Mutating a minibinder against an HTH arsR-type domain-containing protein

The target was an HTH arsR-type domain-containing protein, with this sequence: MNLPRPIPAELAELIAARLRVIGDPTRIRLLDVLRDGEQSVQQLTEALGTSQQNASKHLGVLHAAGIVSRRKEGTSAFYAVADKTVYELCEQVCGSLHAQFAELTALVEGAGPVTPARRAG

The starting binder was an 80-residue miniprotein: SNSAEEQLKDLARKVVAFAEGYIAATENPDAAEEIQGFVDQIQALLAKEKLTSDESGELLALLTQAVYRVYEFREEAARQ

A model of the two together, with the target as the first chain:
């Protein structure tokens, strides 16, 4: 799917709002643990080494945005990923960061910016 | 021992060495001053035992700017 050109202002606001929900280290870590399947809040807090209150706050933000689903069983709340496209976004960003590291390394080792290499002498 | 932060700091040290090499070799004092500004900011972050997430992002941005700016100055000098 391609973005419209120009991007309508209202669509830009919606995209930005979605990115702000995902753009938090705690929420990215929660989503990473949820790759293994449905988890209770207790399992998620243990995996992140954070408080139950902090984990529940971030899970609530993800749930309100429709990124995770919530199921109550007794006194426990369980969460699962509802929108798996968030992982595709994270993978693209991770790849971009990796490429940036590789490019900087090459540049400082004398390879030069995307310019044709000198002919081997 | 090879955490993501340490990998970033290792790259930063390479960038500092690269930039300091340029500063020592260039005959352009304005360029040397500008690149020294990047080196100073990078070194301030390297001096910290731990970086916050924001500081790590700032460090990566500084590394990128410093390296590309050196290449820009070198290309400008080559055209003279």
């Amino acid at each position: 799917m391609n973005l419209p050109r120009p991007i309508p202002a209202e669509l830009a606001e919606l995209i930005a709002a979605r990115l702000r929900v995902i753009g938090d280290p705690t929420r990215i870590r929660l989503l990473d643990v949820l790759r293994d399947g449905e988890q209770s809040v207790q399992q998620l807090t243990e995996a992140l080494g954070t408080s139950q209150q902090n984990a529940s706050k971030h899970l609530g933000v993800l749930h309100a945005a429709g990124i995770v689903s919530r199921r109550k069983e007794g006194t426990s709340a369980f969460y699962a990923v509802a929108d798996k496209t968030v992982y595709e976004l994270c993978e693209q960003v991770c790849g971009s960061l990796h490429a940036q590291f590789a490019e900087l390394t090459a540049l400082v080792e004398g390879a030069g910016p995307v310019t044709p290499a000198r002919r081997a002498g | 021992s090879n955490s993501a932060e340490e990998q970033l700091k290792d790259l930063a040290r390479k960038v500092v060495a690269f930039a300091e090499g340029y500063i020592a070799a260039t005959e352009n004092p304005d360029a040397a001053e500008e690149i020294q500004g990047f080196v100073d900011q990078i070194q301030a972050l390297l001096a910290k035992e731990k970086l916050t997430s924001d500081e790590s992002g700032e460090l990566l941005a500084l590394l990128t700017q410093a390296v590309y700016r050196v290449y820009e100055f070198r290309e400008e000098a080559a055209r003279q």

Every structure and every effect on binding described here was computed by a predictive model, and none was measured.

The first mutant carried L8->F in the binder's first helix, where the leucine rested against F101 of the target. In our computational screen, this mutation was predicted to strengthen binding. F8 met the same target residue, and its broader aromatic ring probably covered the F101 ring better than leucine had. This mutant became the baseline, the best design so far, on which further mutations were made and against which they were judged.

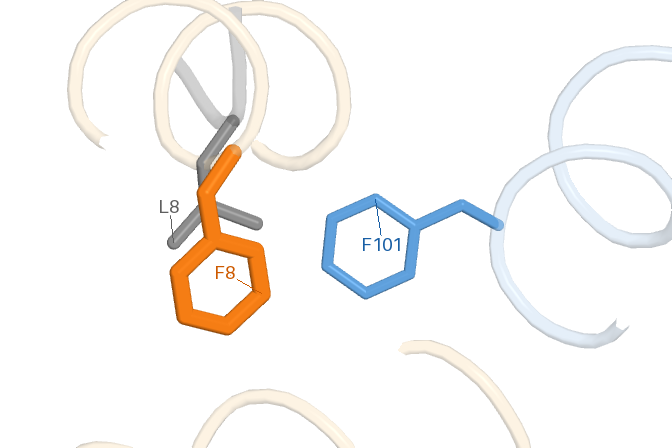
L8->F beside target F101, with the old side chain in gray, the new one in orange and the target in blue. In every panel, a dashed line is a polar contact in that particular model; the text follows the consensus of the predictions, so the two can differ.

The next mutation, L60->G, fell in the binder's third helix, where L60 lay against target Q100 and F101. For this variant, we'd expect binding to be weaker than the baseline's. G60 made no lasting contact, and the binder shifted on the target. Glycine has no side chain and is a poor helix former, so it likely cost both hydrophobic contact and local rigidity. L60 was kept.

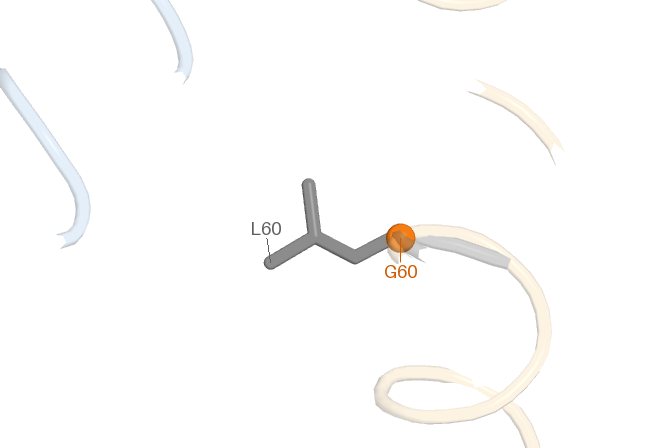
L60->G, with the old binder laid onto the new pose and no target residue near enough to be drawn.

S53->N/L60->M changed that leucine again, along with a third-helix serine that only grazed target P25. Owing to this pair, the complex was predicted to weaken. N53 still just brushed P25, while M60 kept F101 but lost Q100. A flexible methionine may have filled the site less snugly than leucine, although the asparagine could share the blame. Neither was kept.

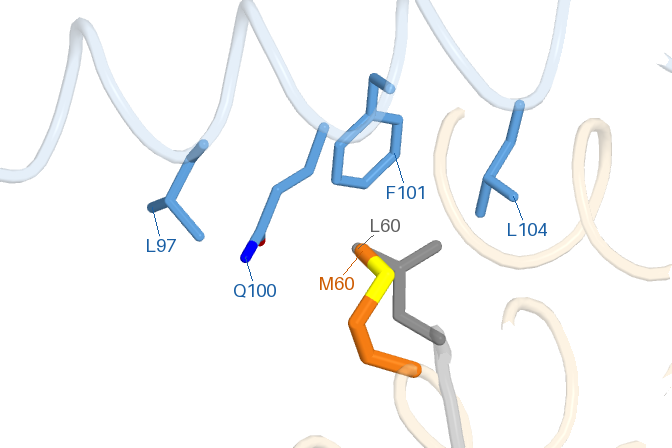
L60->M with target L97, Q100, F101 and L104.

In F18->I/T64->H, the first-helix phenylalanine had leaned on target V108, and the third-helix threonine had hydrogen-bonded to target Q100. The screen predicted much weaker binding, and the pair was dropped. I18 touched V108 and A111, while H64 bonded to the backbone of Q100 and pressed against Q100, E103 and L104. Elsewhere, binder L11 and K14 gained V108 and binder L63 settled against L104. However, L11 lost F101, binder V67 lost V108, and the salt bridge from K14 to target E109 broke. The new contacts apparently came at the expense of a better arrangement, though which mutation drove this was unclear.

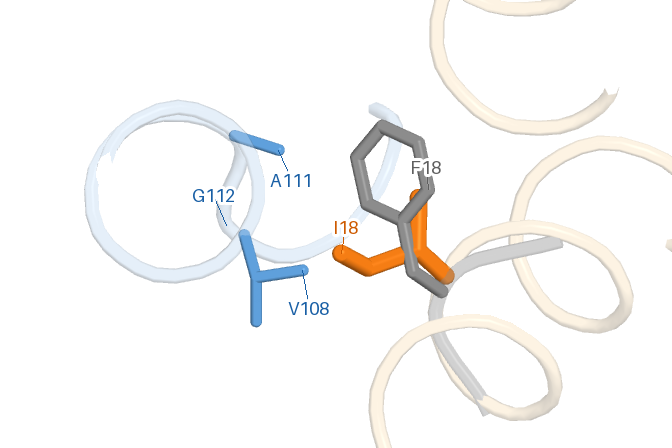
F18->I with target V108, A111 and G112, the old binder laid onto the new pose.

F8->I/L60->V altered two binder residues that shared target F101, with L60 also reaching Q100. Here we'd expect weaker binding than the baseline's. Both new residues touched F101, but V60 fell short of Q100. Isoleucine and valine are smaller than what they replaced and branch close to the backbone, so either might have covered the site less well. The baseline stood.

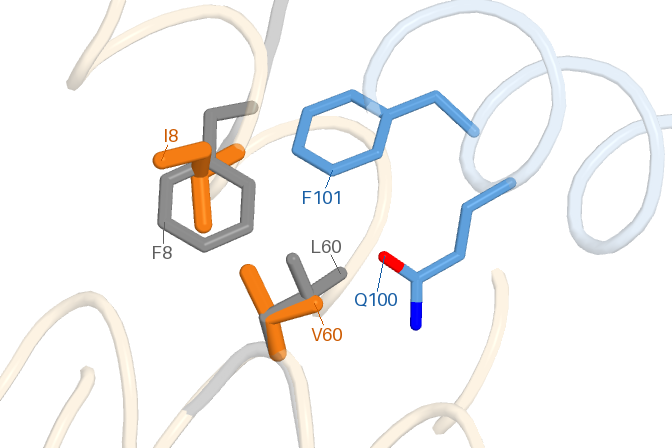
F8->I/L60->V with target Q100 and F101, the old binder laid onto the new pose.

Y68->S replaced a third-helix tyrosine that hydrogen-bonded to target E103 and lay against L107. With this mutation, the complex was predicted to hold about as well as before. S68 had no persistent partner, and the binder's position shifted. The tyrosine's contacts may have been worth little, as exposed hydrogen bonds often are, or the shift may have compensated for them. With no gain, Y68 stayed.

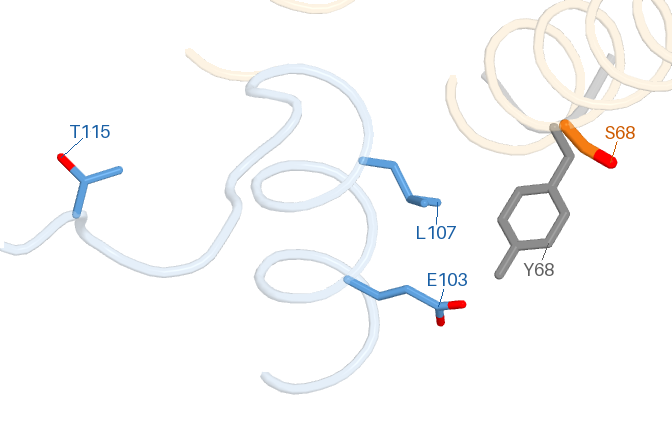
Y68->S with target E103, L107 and T115.

F18->Y/S53->G added a hydroxyl to the ring resting on target V108 and removed the side chain that skimmed P25. In our screen, the pair was predicted to weaken binding. Y18 still met V108, while G53 made no regular contact. A polar hydroxyl might have suited that hydrophobic patch poorly, or glycine might have loosened the third helix, and this mutant could not separate the two. Both were discarded.

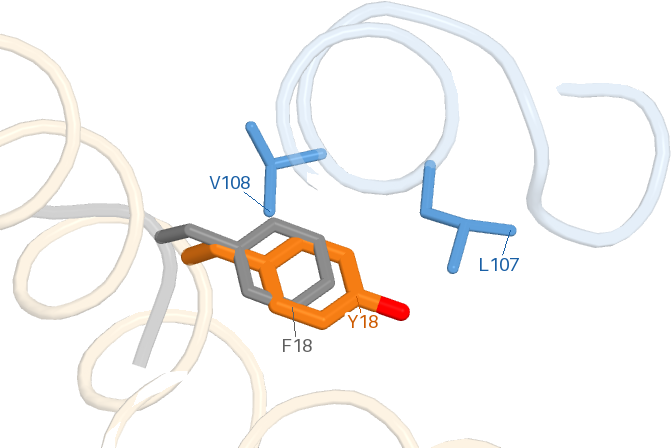
F18->Y with target L107 and V108.

F8->L/L11->W restored the original leucine beside target F101 and enlarged L11, a first-helix residue nestled among target F101, L104 and T105. For this variant, we'd expect binding to be far weaker than the baseline's. The model could not place the binder reliably, so there were no new contacts to read. Leucine at position 8 had been compatible with the starting complex, which cast suspicion on a tryptophan too bulky for its site, although L11->W was not tested alone. F8 and L11 remained.

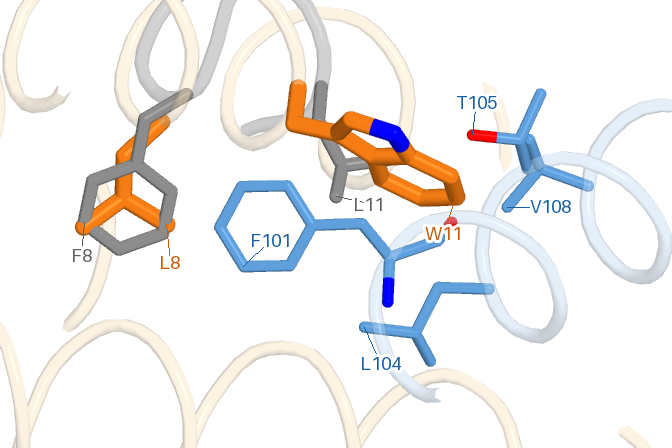
F8->L/L11->W laid onto the earlier design's pose, with target F101, L104, T105 and V108.

V67->W changed a third-helix valine seated among target L104, L107 and V108. Owing to this single mutation, the complex was predicted to weaken greatly, and no trustworthy binding arrangement emerged. Tryptophan is hydrophobic like those neighbors, but it probably could not fit into a space suited to valine without pushing the helices apart. V67 was retained.

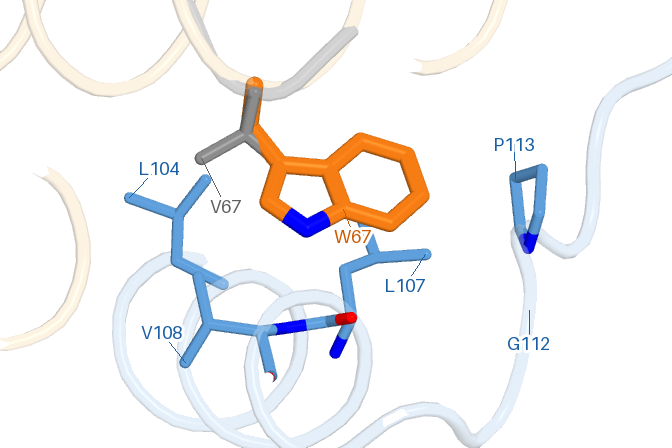
V67->W laid onto the earlier design's pose, with target L104, L107, V108, G112 and P113.

E33->A/L63->V combined a second-helix glutamate that had no consistent target contact with a third-helix leucine that lightly touched target L104. The screen predicted essentially unchanged binding. A33 stayed out of the interface and V63 remained at the fringe of L104, so neither position seemed to bear much load. The baseline was left as it was.

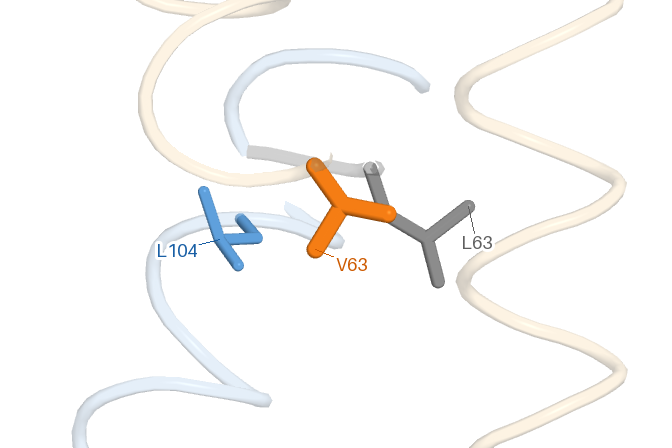
L63->V with target L104.

N2->F/E6->F put phenylalanines in the loop at the binder's N-terminus, where neither old residue had engaged the target in a sustained way. For this variant, we'd expect binding to be stronger than the baseline's. F2 found no stable partner, but F6 joined the binder side chains gathered around target F101. Extra hydrophobic cover for that ring was a plausible explanation, though the mutations arrived together and neither could claim sole credit. Both entered the new baseline, alongside F8.

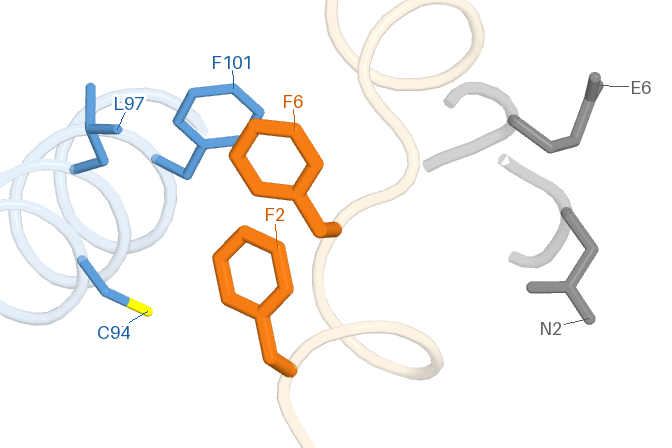
N2->F/E6->F with target C94, L97 and F101, the old binder laid onto the new pose.

F8->L/T64->R shrank the binder's ring at target F101 and replaced the threonine bonded to Q100. With these mutations, the complex was predicted to become much weaker. L8 still touched F101, but R64 lay against L104 without the hydrogen bond. Binder L60 also lost Q100, while Y68 gained side-chain packing with E103. Undoing the earlier gain at position 8 probably contributed, as may a long, charged arginine beside a target leucine. The pair was set aside.

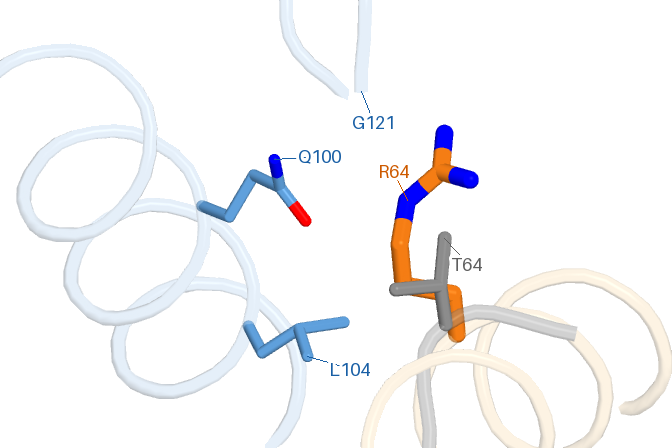
T64->R with target Q100, L104 and G121.

S53->G was then tried alone, removing the serine's glancing contact with target P25. In our screen, it was predicted to weaken binding sharply. G53 had no dependable contact, but so small a loss did not explain so large an effect. Glycine may have destabilized the beginning of the third helix. The result also cautioned against blaming tyrosine for the earlier F18->Y/S53->G outcome. S53 stayed.

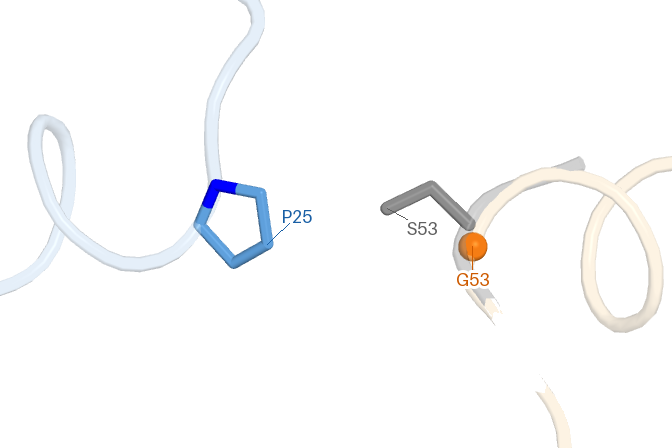
S53->G with target P25.

L60->F/T64->I made the third helix more hydrophobic where the leucine met target Q100 and F101 and the threonine bonded to Q100. We'd expect this variant to bind more weakly than the baseline. F60 spread across L97, Q100, F101 and L104, while I64 touched L104 and had no hydroxyl to offer Q100. The wider contact evidently did not pay off, perhaps because the ring crowded the site or because the hydrogen bond mattered more. Neither mutation was carried forward.

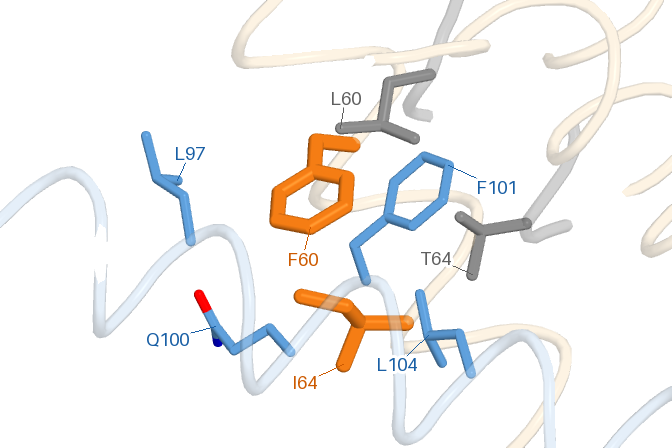
L60->F/T64->I with target L97, Q100, F101 and L104.

K14->V/T64->N replaced the first-helix lysine that formed a salt bridge with target E109, together with the threonine bonded to Q100. Owing to this pair, the complex was predicted to weaken severely, and the model settled on no convincing placement. Valine could not pair with a glutamate, and asparagine, though polar, may not have matched threonine's geometry. Their separate costs were unknown, and K14 and T64 were kept.

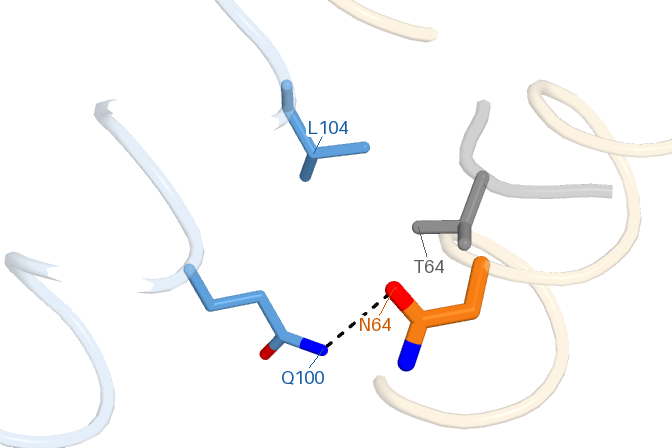
T64->N with target Q100 and L104.

F2->H altered the N-terminal loop phenylalanine that had no fixed partner on the target. The screen predicted binding about equal to the baseline's. H2 likewise stayed clear of lasting contact. Phenylalanine thus seemed unnecessary here, which supported F6 as the likelier source of the earlier gain. The baseline kept F2.

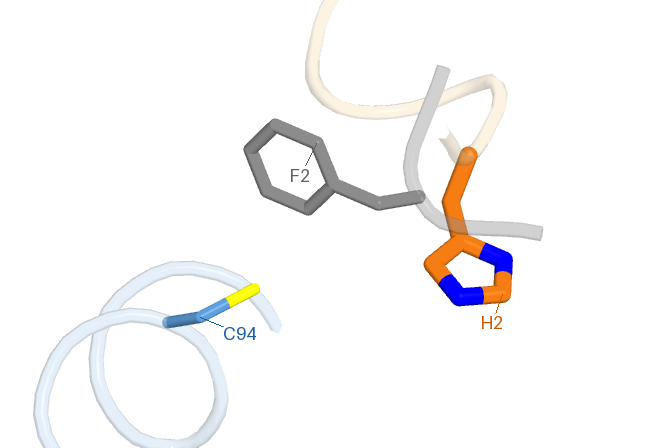
F2->H with target C94.

F18->Q put a polar side chain in place of the first-helix ring lying on target V108. For this variant, we'd expect weaker binding than the baseline's. Q18 hydrogen-bonded to the backbone of target L107, but binder V67 lost V108, and binder Y71 lost both its own bond to that backbone and its packing against L107. The glutamine seemed to trade hydrophobic contact for a bond that disturbed its neighbors, and it was not adopted.

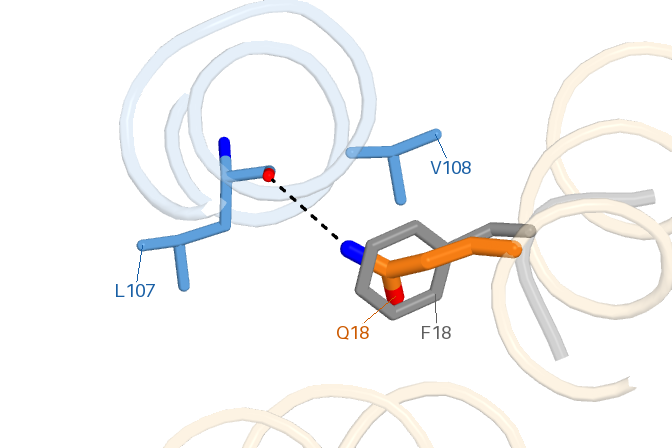
F18->Q with target L107 and V108.

The best design overall carried N2->F/E6->F/L8->F. It had a confidently modelled interface and was predicted to bind far more strongly than the starting design: SFSAEFQFKDLARKVVAFAEGYIAATENPDAAEEIQGFVDQIQALLAKEKLTSDESGELLALLTQAVYRVYEFREEAARQ

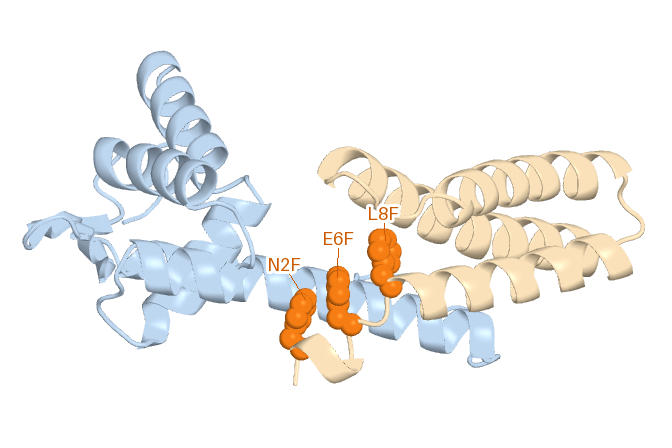
The whole final complex, with the target in pale blue, the binder in pale orange and side chains that differ from the start as orange spheres.

Taken together, the predictions favored a binder whose first and third helices fitted closely over the hydrophobic face formed by target F101, L104, L107 and V108. Both gains came with a new aromatic contact at F101, from binder F8 and F6. The favored core had leucines at positions 11 and 60, a small hydrophobic valine at 67 and phenylalanine at 18, against V108. Around it, binder T64 bonded to target Q100, K14 paired with E109, Y71 bonded to the L107 backbone, and E5, which was never varied, bonded to H98. Every mutant that replaced T64 or K14 fared worse, though always with a second mutation present. Binder positions 2, 33, 63 and 68 tolerated the changes tried.

The predictions argued against tryptophan at 67 and probably at 11, glycine at 53 or 60, and glutamine at 18. They favored adding aromatic cover around F101 while preserving the size of the core side chains and the polar pairings beside them.